# Designing a minibinder against a Pseudomonadaceae antitoxin

The target is an antitoxin from Pseudomonadaceae, and the sequence used here may be just one domain of the protein. Its binding site is mainly helical, with loops around the edges, and mixes hydrophobic and charged side chains. The structures and binding effects described here all come from computation, and none has been measured.

Target sequence: MTTAAKRSIKRSSSTPETPSFWSMAHELSKNTEYERLERIRAGFEPYWLLATKAAFGLTIPMIAGIANVSASTMERRLRSTDALDPVASERIDRLAQVAVLAEDVFEQRDAASRWMATPNDSLGGNTPLSLCETELGARQIRRVLHAIEWGGVV

Starting minibinder, 91 residues: MTEIERLYEAAEREFDAVLGDESLSPEERAEALTRLYQLYKSEYNALLYRALAGDPGAEELTVEDFARMSNLLKEYQEAIKEAEREARRAA

Folding the sequences together gives this model.
């Protein structure tokens, strides 16, 4: 004899949110600069790559770029990795900060995700996300986001 | 159960078994935990790459599952460090 009552599964919860790129990025944004530097030096967890892939629909070459490895060596390099190297970690930290800003500017997570991942002619055909792989590109994207916020330019 | 959930349960069970084994010296505990850590980290990384590559069947492997497993592997690392410190004090 078994008790066969089905449990209701909540489809949404106010807290805690299921771990995702966005929930992790928002938690990261609450850190002081010192705490962020410490996390970067220690190395981000490799599952950040999966979270980023899921949030933006990234391809293997794009993930490899974030991971600071060639696509052909990515499996081998990740296999023995305890934590991402400092270059990859800084890229993820930078991307997370820009993404949170984009979410705030667009006031809709899905809109921010799409904008970040979509090639943009005004950016020379680059995606905003790809420009965030460098500090100079990220500064450009922050300026674009602020212009959108103040002038309504998309 | 998914493959990552099965991995988590096995790793958790073996972790608790080693920590609860009072017959192990600190050195033996460090060695046992290190061997288990290396095994489970390798399997974790293999599953993670499958999820990144989008392999068939990998859709059920979630960020939440990897985050839970990652936290357990951190507990392994901390326990190894503690056992190594205890072993050095006994030497």
């Amino acid at each position: 004899m078994t008790t066969a009552a089905k449990r209701s599964i909540k489809r949404s919860s106010s807290t805690p949110e299921t771990p995702s790129f966005w929930s992790m990025a928002h938690e990261l944004s609450k850190n002081t600069e010192y705490e962020r530097l410490e996390r970067i030096r220690a190395g981000f967890e490799p599952y950040w790559l999966l979270a980023t892939k899921a949030a933006f629909g990234l391809t293997i070459p794009m993930i490899a770029g974030i991971a600071n490895v060639s696509a052909s060596t990515m499996e081998r390099r990740l296999r023995s990795t305890d934590a991402l190297d400092p270059v990859a970690s800084e890229r993820i930290d930078r991307l997370a900060q820009v993404a949170v800003l984009a979410e705030d500017v667009f006031e809709q997570r899905d809109a921010a995700s799409r904008w970040m991942a979509t090639p943009n002619d005004s950016l020379g055909g680059n995606t905003p996300l790809s420009l965030c792989e460098t500090e100079l590109g990220a500064r450009q994207i922050r300026r674009v986001l602020h212009a959108i916020e103040w002038g309504g330019v998309v | 159960m998914t493959e990552i959930e099965r991995l988590y349960e096995a790793a958790e069970r073996e972790f608790d078994a080693v920590l609860g084994d009072e017959s192990l010296s600190p050195e033996e505990r460090a060695e046992a935990l290190t061997r288990l850590y290396q095994l489970y980290k390798s399997e974790y990384n293999a599953l993670l790459y499958r999820a990144l590559a989008g392999d068939p069947g990998a859709e059920e492997l979630t960020v939440e599952d990897f985050a839970r497993m990652s936290n357990l592997l951190k507990e392994y690392q901390e326990a190894i460090k503690e056992a190594e410190r205890e072993a050095r004090r006994a030497a």

The binder presents its second and third helices to the site. Each design makes one edit to the working design, the best so far, and is compared with it.

## p.Leu48Lys

Leu48, on the binder's second helix, packs against target Pro46, Tyr47 and Leu50. With lysine here, the design is far less likely to bind, by the model, and the edit is dropped. The complex no longer settles into a reliable arrangement, so there are no new contacts to read. The likely cause is the cost of burying a charge among hydrophobic side chains.

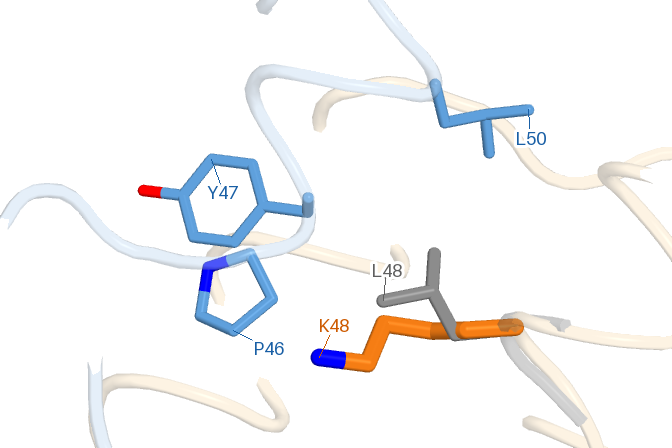
The p.Leu48Lys variant is laid onto the earlier pose, with the old side chain in gray, the new one in orange, and target Pro46, Tyr47 and Leu50 in blue. These views use one predicted model apiece and draw its polar contacts as dashes; only those that persist from model to model count as bonds in the text.

## p.Lys41Pro

Earlier in the same helix, binder Lys41 rests against target Asp82. Proline is predicted to diminish binding severely, so lysine stays. Again the model finds no dependable pose. Proline lacks a backbone amide hydrogen and probably distorts the helix, although that effect cannot be separated from the loss of a positive side chain beside the aspartate.

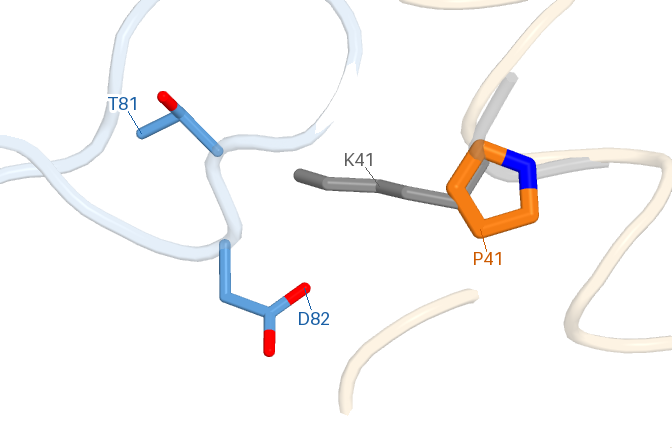
The p.Lys41Pro variant is laid onto the earlier pose, near target Thr81 and Asp82.

## p.Ala67Met

Ala67, on the binder's third helix, touches only target Tyr47. Methionine is predicted to boost binding, and the edit enters the working design. Met67 keeps the tyrosine contact and reaches target Pro19 and Met24 as well, while elsewhere binder Ser42 gains a hydrogen bond to target Arg79. The long, flexible side chain probably fills hydrophobic space that alanine leaves empty.

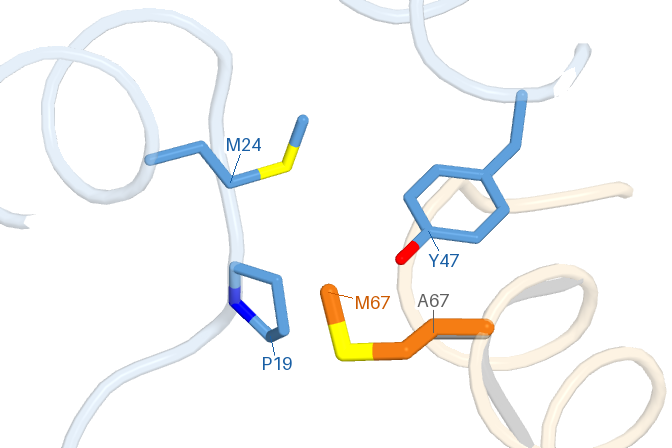
The p.Ala67Met edit is shown with target Pro19, Met24 and Tyr47, the old binder laid onto the new pose.

## p.Asn45Gly

Binder Asn45, in the second helix, packs against target Leu78 and Arg79 and hydrogen-bonds to their backbone and that of Thr81. The glycine design is more likely to bind, by the model, and is carried forward with Met67.

Gly45 only grazes Leu78 and Arg79. Binder Lys41, meanwhile, trades a hydrogen bond to the backbone of target Asp82 for one to the backbone of Ser80, and now packs against Ser80 and Thr81. Glycine usually destabilizes a helix, but here removing the side chain may let the two surfaces fit together more comfortably, outweighing the lost hydrogen bonds.

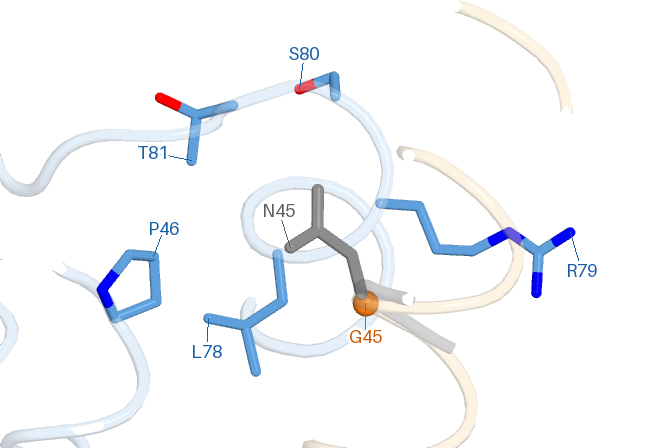
The p.Asn45Gly edit is shown with target Pro46, Leu78, Arg79, Ser80 and Thr81.

## p.Glu22Phe

Glu22 lies in the loop after the binder's first helix and brushes target Thr3. Phenylalanine leaves predicted binding about the same and is not kept. The ring makes no lasting contact with the target, so its extra hydrophobic surface apparently has nothing to cover.

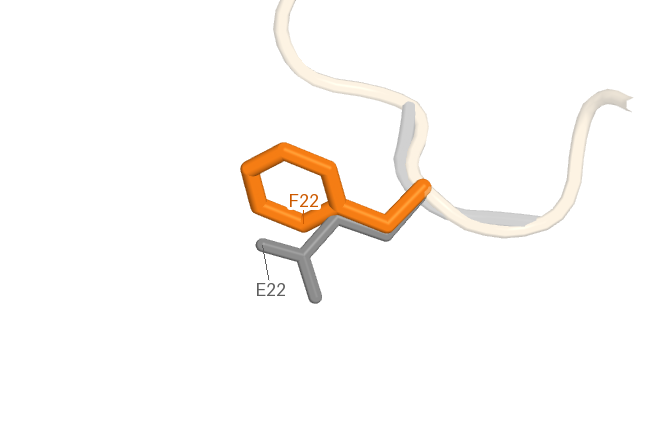
The p.Glu22Phe edit is shown with the old binder laid onto the new pose and no target residue close enough to draw.

## p.Pro26Lys

Binder Pro26, at the start of the second helix, has no persistent target contact. By the model, the lysine design is about as likely to bind, and proline remains. Lysine finds no partner either, which suggests that this end of the helix lies outside the interface.

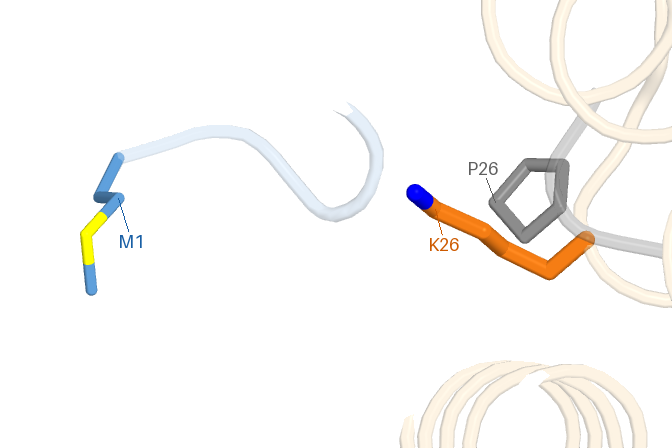
The p.Pro26Lys edit is shown with target Met1.

## p.Leu19Phe

Leu19, in the binder's first helix, makes glancing contact with target Ala5. The edit is predicted to have little effect on binding and is set aside. Phe19 does pack against target Lys6, but the target's N-terminal segment may be too mobile for that contact to count for much.

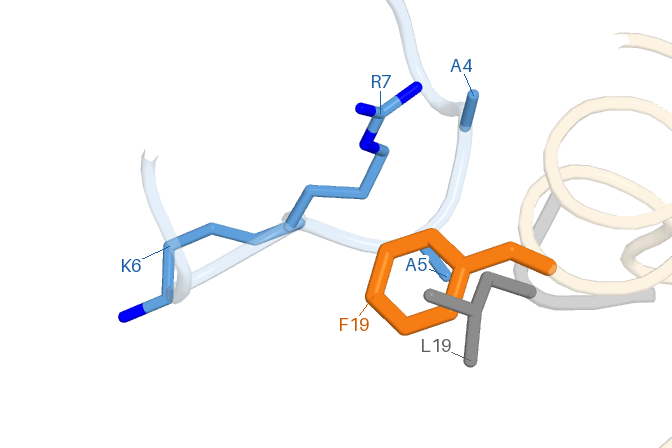
The p.Leu19Phe edit is shown with target Ala4, Ala5, Lys6 and Arg7.

## p.Ser42Glu

On the second helix, binder Ser42 packs against target Arg79 and hydrogen-bonds to it. Glutamate neither boosts nor diminishes predicted binding appreciably, so serine stays. Glu42 keeps the packing and forms a salt bridge with the arginine. One polar interaction replaces another, probably of similar worth once the cost of stripping water from the charges is paid.

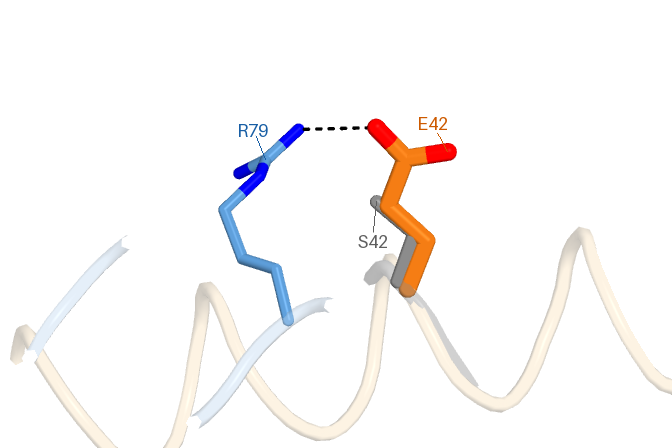
The p.Ser42Glu edit is shown with target Arg79.

## p.Leu19Ala

Binder Leu19, still lightly touching target Ala5, now gives way to a smaller residue. The design is essentially as likely to bind, by the model, and leucine is retained. Alanine has no stable contact with the target. Since neither enlarging nor trimming this side chain matters, the position seems to contribute little to the interface.

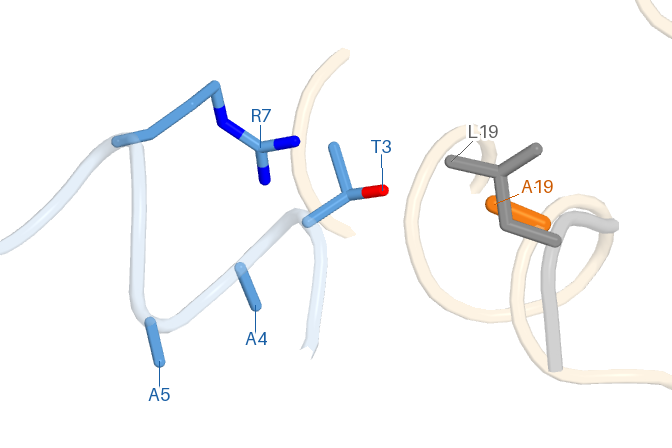
The p.Leu19Ala edit is shown with target Thr3, Ala4, Ala5 and Arg7.

## p.Ser70Thr

Ser70, on the binder's third helix, sits against target Tyr47. Predicted binding holds roughly level with threonine, and the working design is unchanged. Thr70 keeps that contact. Elsewhere, binder Tyr8 gains packing against target Arg11, while binder Tyr44 and Lys74 lose theirs against target Pro46 and Glu45, respectively. The added methyl group seems to be accommodated, with small shifts that may cancel out.

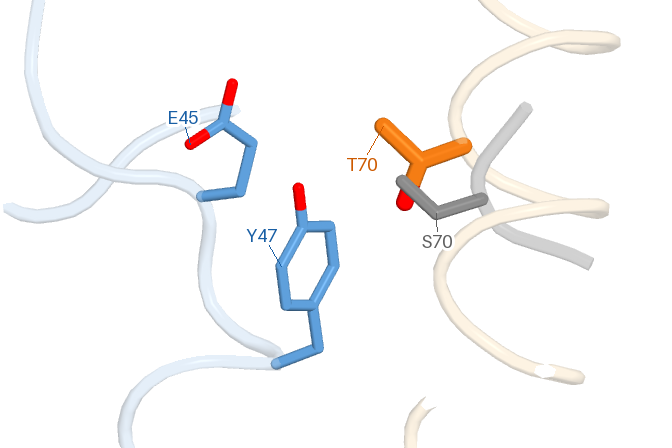
The p.Ser70Thr edit is shown with target Glu45 and Tyr47.

## p.Gly20Asp

Gly20, near the end of the binder's first helix, makes no consistent contact with the target. Aspartate makes little difference to predicted binding and is not adopted. It too stays clear of the target. A salt bridge appears between binder Glu12 and target Arg11, but this peripheral pairing seems to add little.

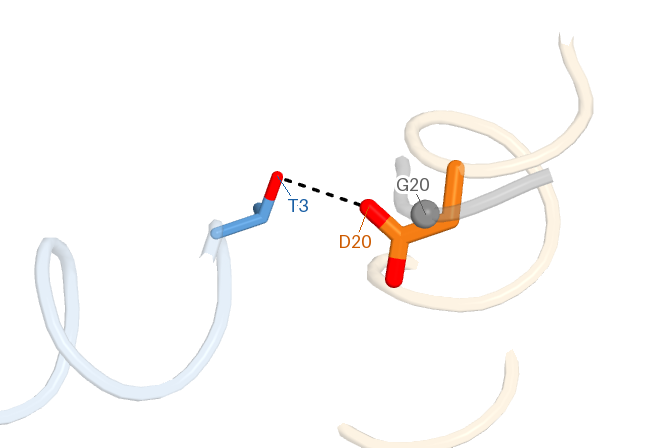
The p.Gly20Asp edit is shown with target Thr3.

## p.Gln77Glu

Binder Gln77, in the third helix, hydrogen-bonds to target Asp82. With glutamate, the modelled likelihood of binding is much the same, and glutamine stays. Glu77 puts a negative charge close to the aspartate, and binder Lys41 loses its hydrogen bond to the backbone of target Ser80. Both changes look unfavorable, so the contacts do not explain this tolerance.

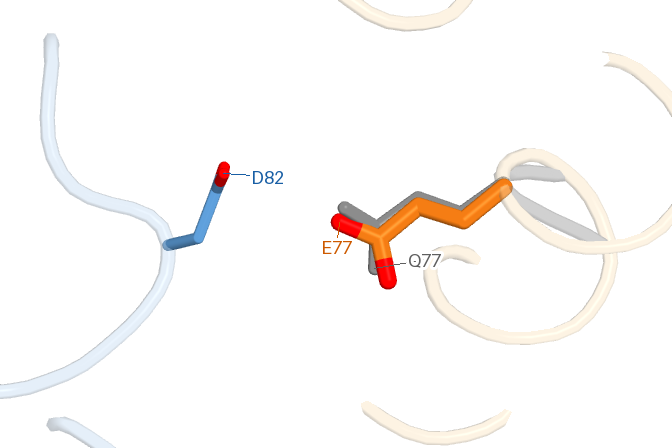
The p.Gln77Glu edit is shown with target Asp82.

## p.Glu75Arg

Binder Glu75 is also on the third helix but has no regular partner on the target. Reversing its charge is predicted to leave binding about where it is, and the edit is not taken up. Arginine does not engage the target either, as would be expected of a position exposed mostly to solvent.

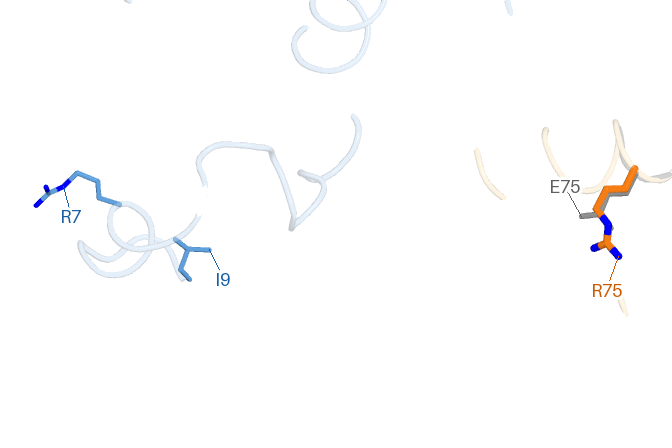
The p.Glu75Arg edit is shown with target Arg7 and Ile9.

## p.Phe15Tyr

Phe15, in the binder's first helix, makes no sustained target contact. By the model, tyrosine makes the design no more or less likely to bind, so phenylalanine remains. Tyr15 packs against target Arg7, and target Arg11 gains a hydrogen bond from binder Tyr8 and a salt bridge with binder Glu12. Once again, added contacts with the target's N-terminal segment appear to carry little weight.

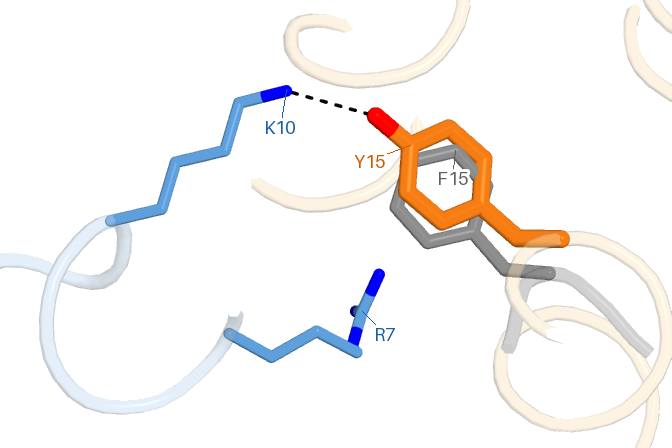
The p.Phe15Tyr edit is shown with target Arg7 and Lys10.

## p.Lys74Gln

Binder Lys74, on the third helix, packs against target Glu45 and forms a salt bridge with it. Glutamine is predicted to bind about equally well and is not kept. Gln74 has no lasting contact with the target, which suggests that the salt bridge, perhaps weakened by surrounding water, is dispensable.

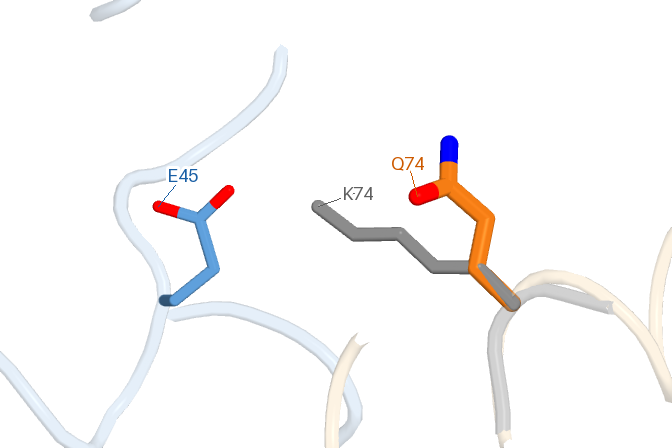
The p.Lys74Gln edit is shown with target Glu45.

## The final design

The best design carries p.Ala67Met and p.Asn45Gly. By the model, it is more likely to bind than the starting design, and its interface is predicted with confidence.

Final sequence: MTEIERLYEAAEREFDAVLGDESLSPEERAEALTRLYQLYKSEYGALLYRALAGDPGAEELTVEDFMRMSNLLKEYQEAIKEAEREARRAA

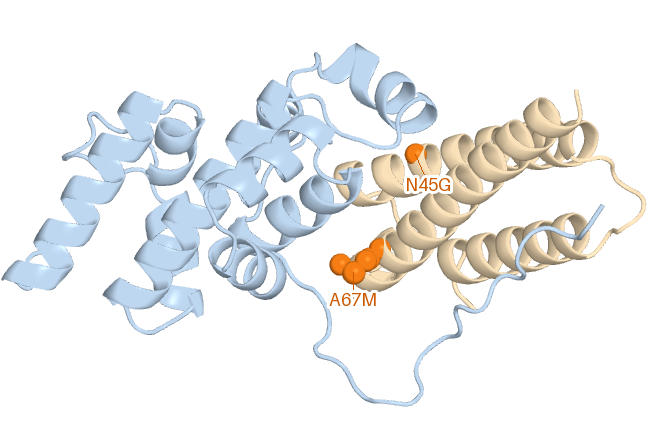
The whole final complex is shown with the target in pale blue, the binder in pale orange, and side chains that differ from the start as orange spheres.

## What this target wants from a binder

The predictions favor hydrophobic coverage of target Pro46, Tyr47, Leu50 and Leu78 by a leucine at binder position 48, extended toward target Pro19 and Met24 by a long nonpolar side chain such as methionine at 67. Binder Tyr49, Ala51, Leu52, Val63 and Phe66 complete the modelled packing, though none is tested by an edit.

Opposite target Leu78 and Arg79, the predictions prefer glycine to asparagine at binder position 45, with Lys41 reaching the backbone of target Ser80. Polar positions are more forgiving, accepting serine or glutamate at 42, serine or threonine at 70, lysine or glutamine at 74, and glutamine or glutamate at 77.

The changes to avoid are a charge like lysine at binder position 48 and a proline within the helix at 41. Extra contacts with the target's N-terminal segment bring no predicted gain, so the predictions favor attention to the close fit of the binder's second and third helices.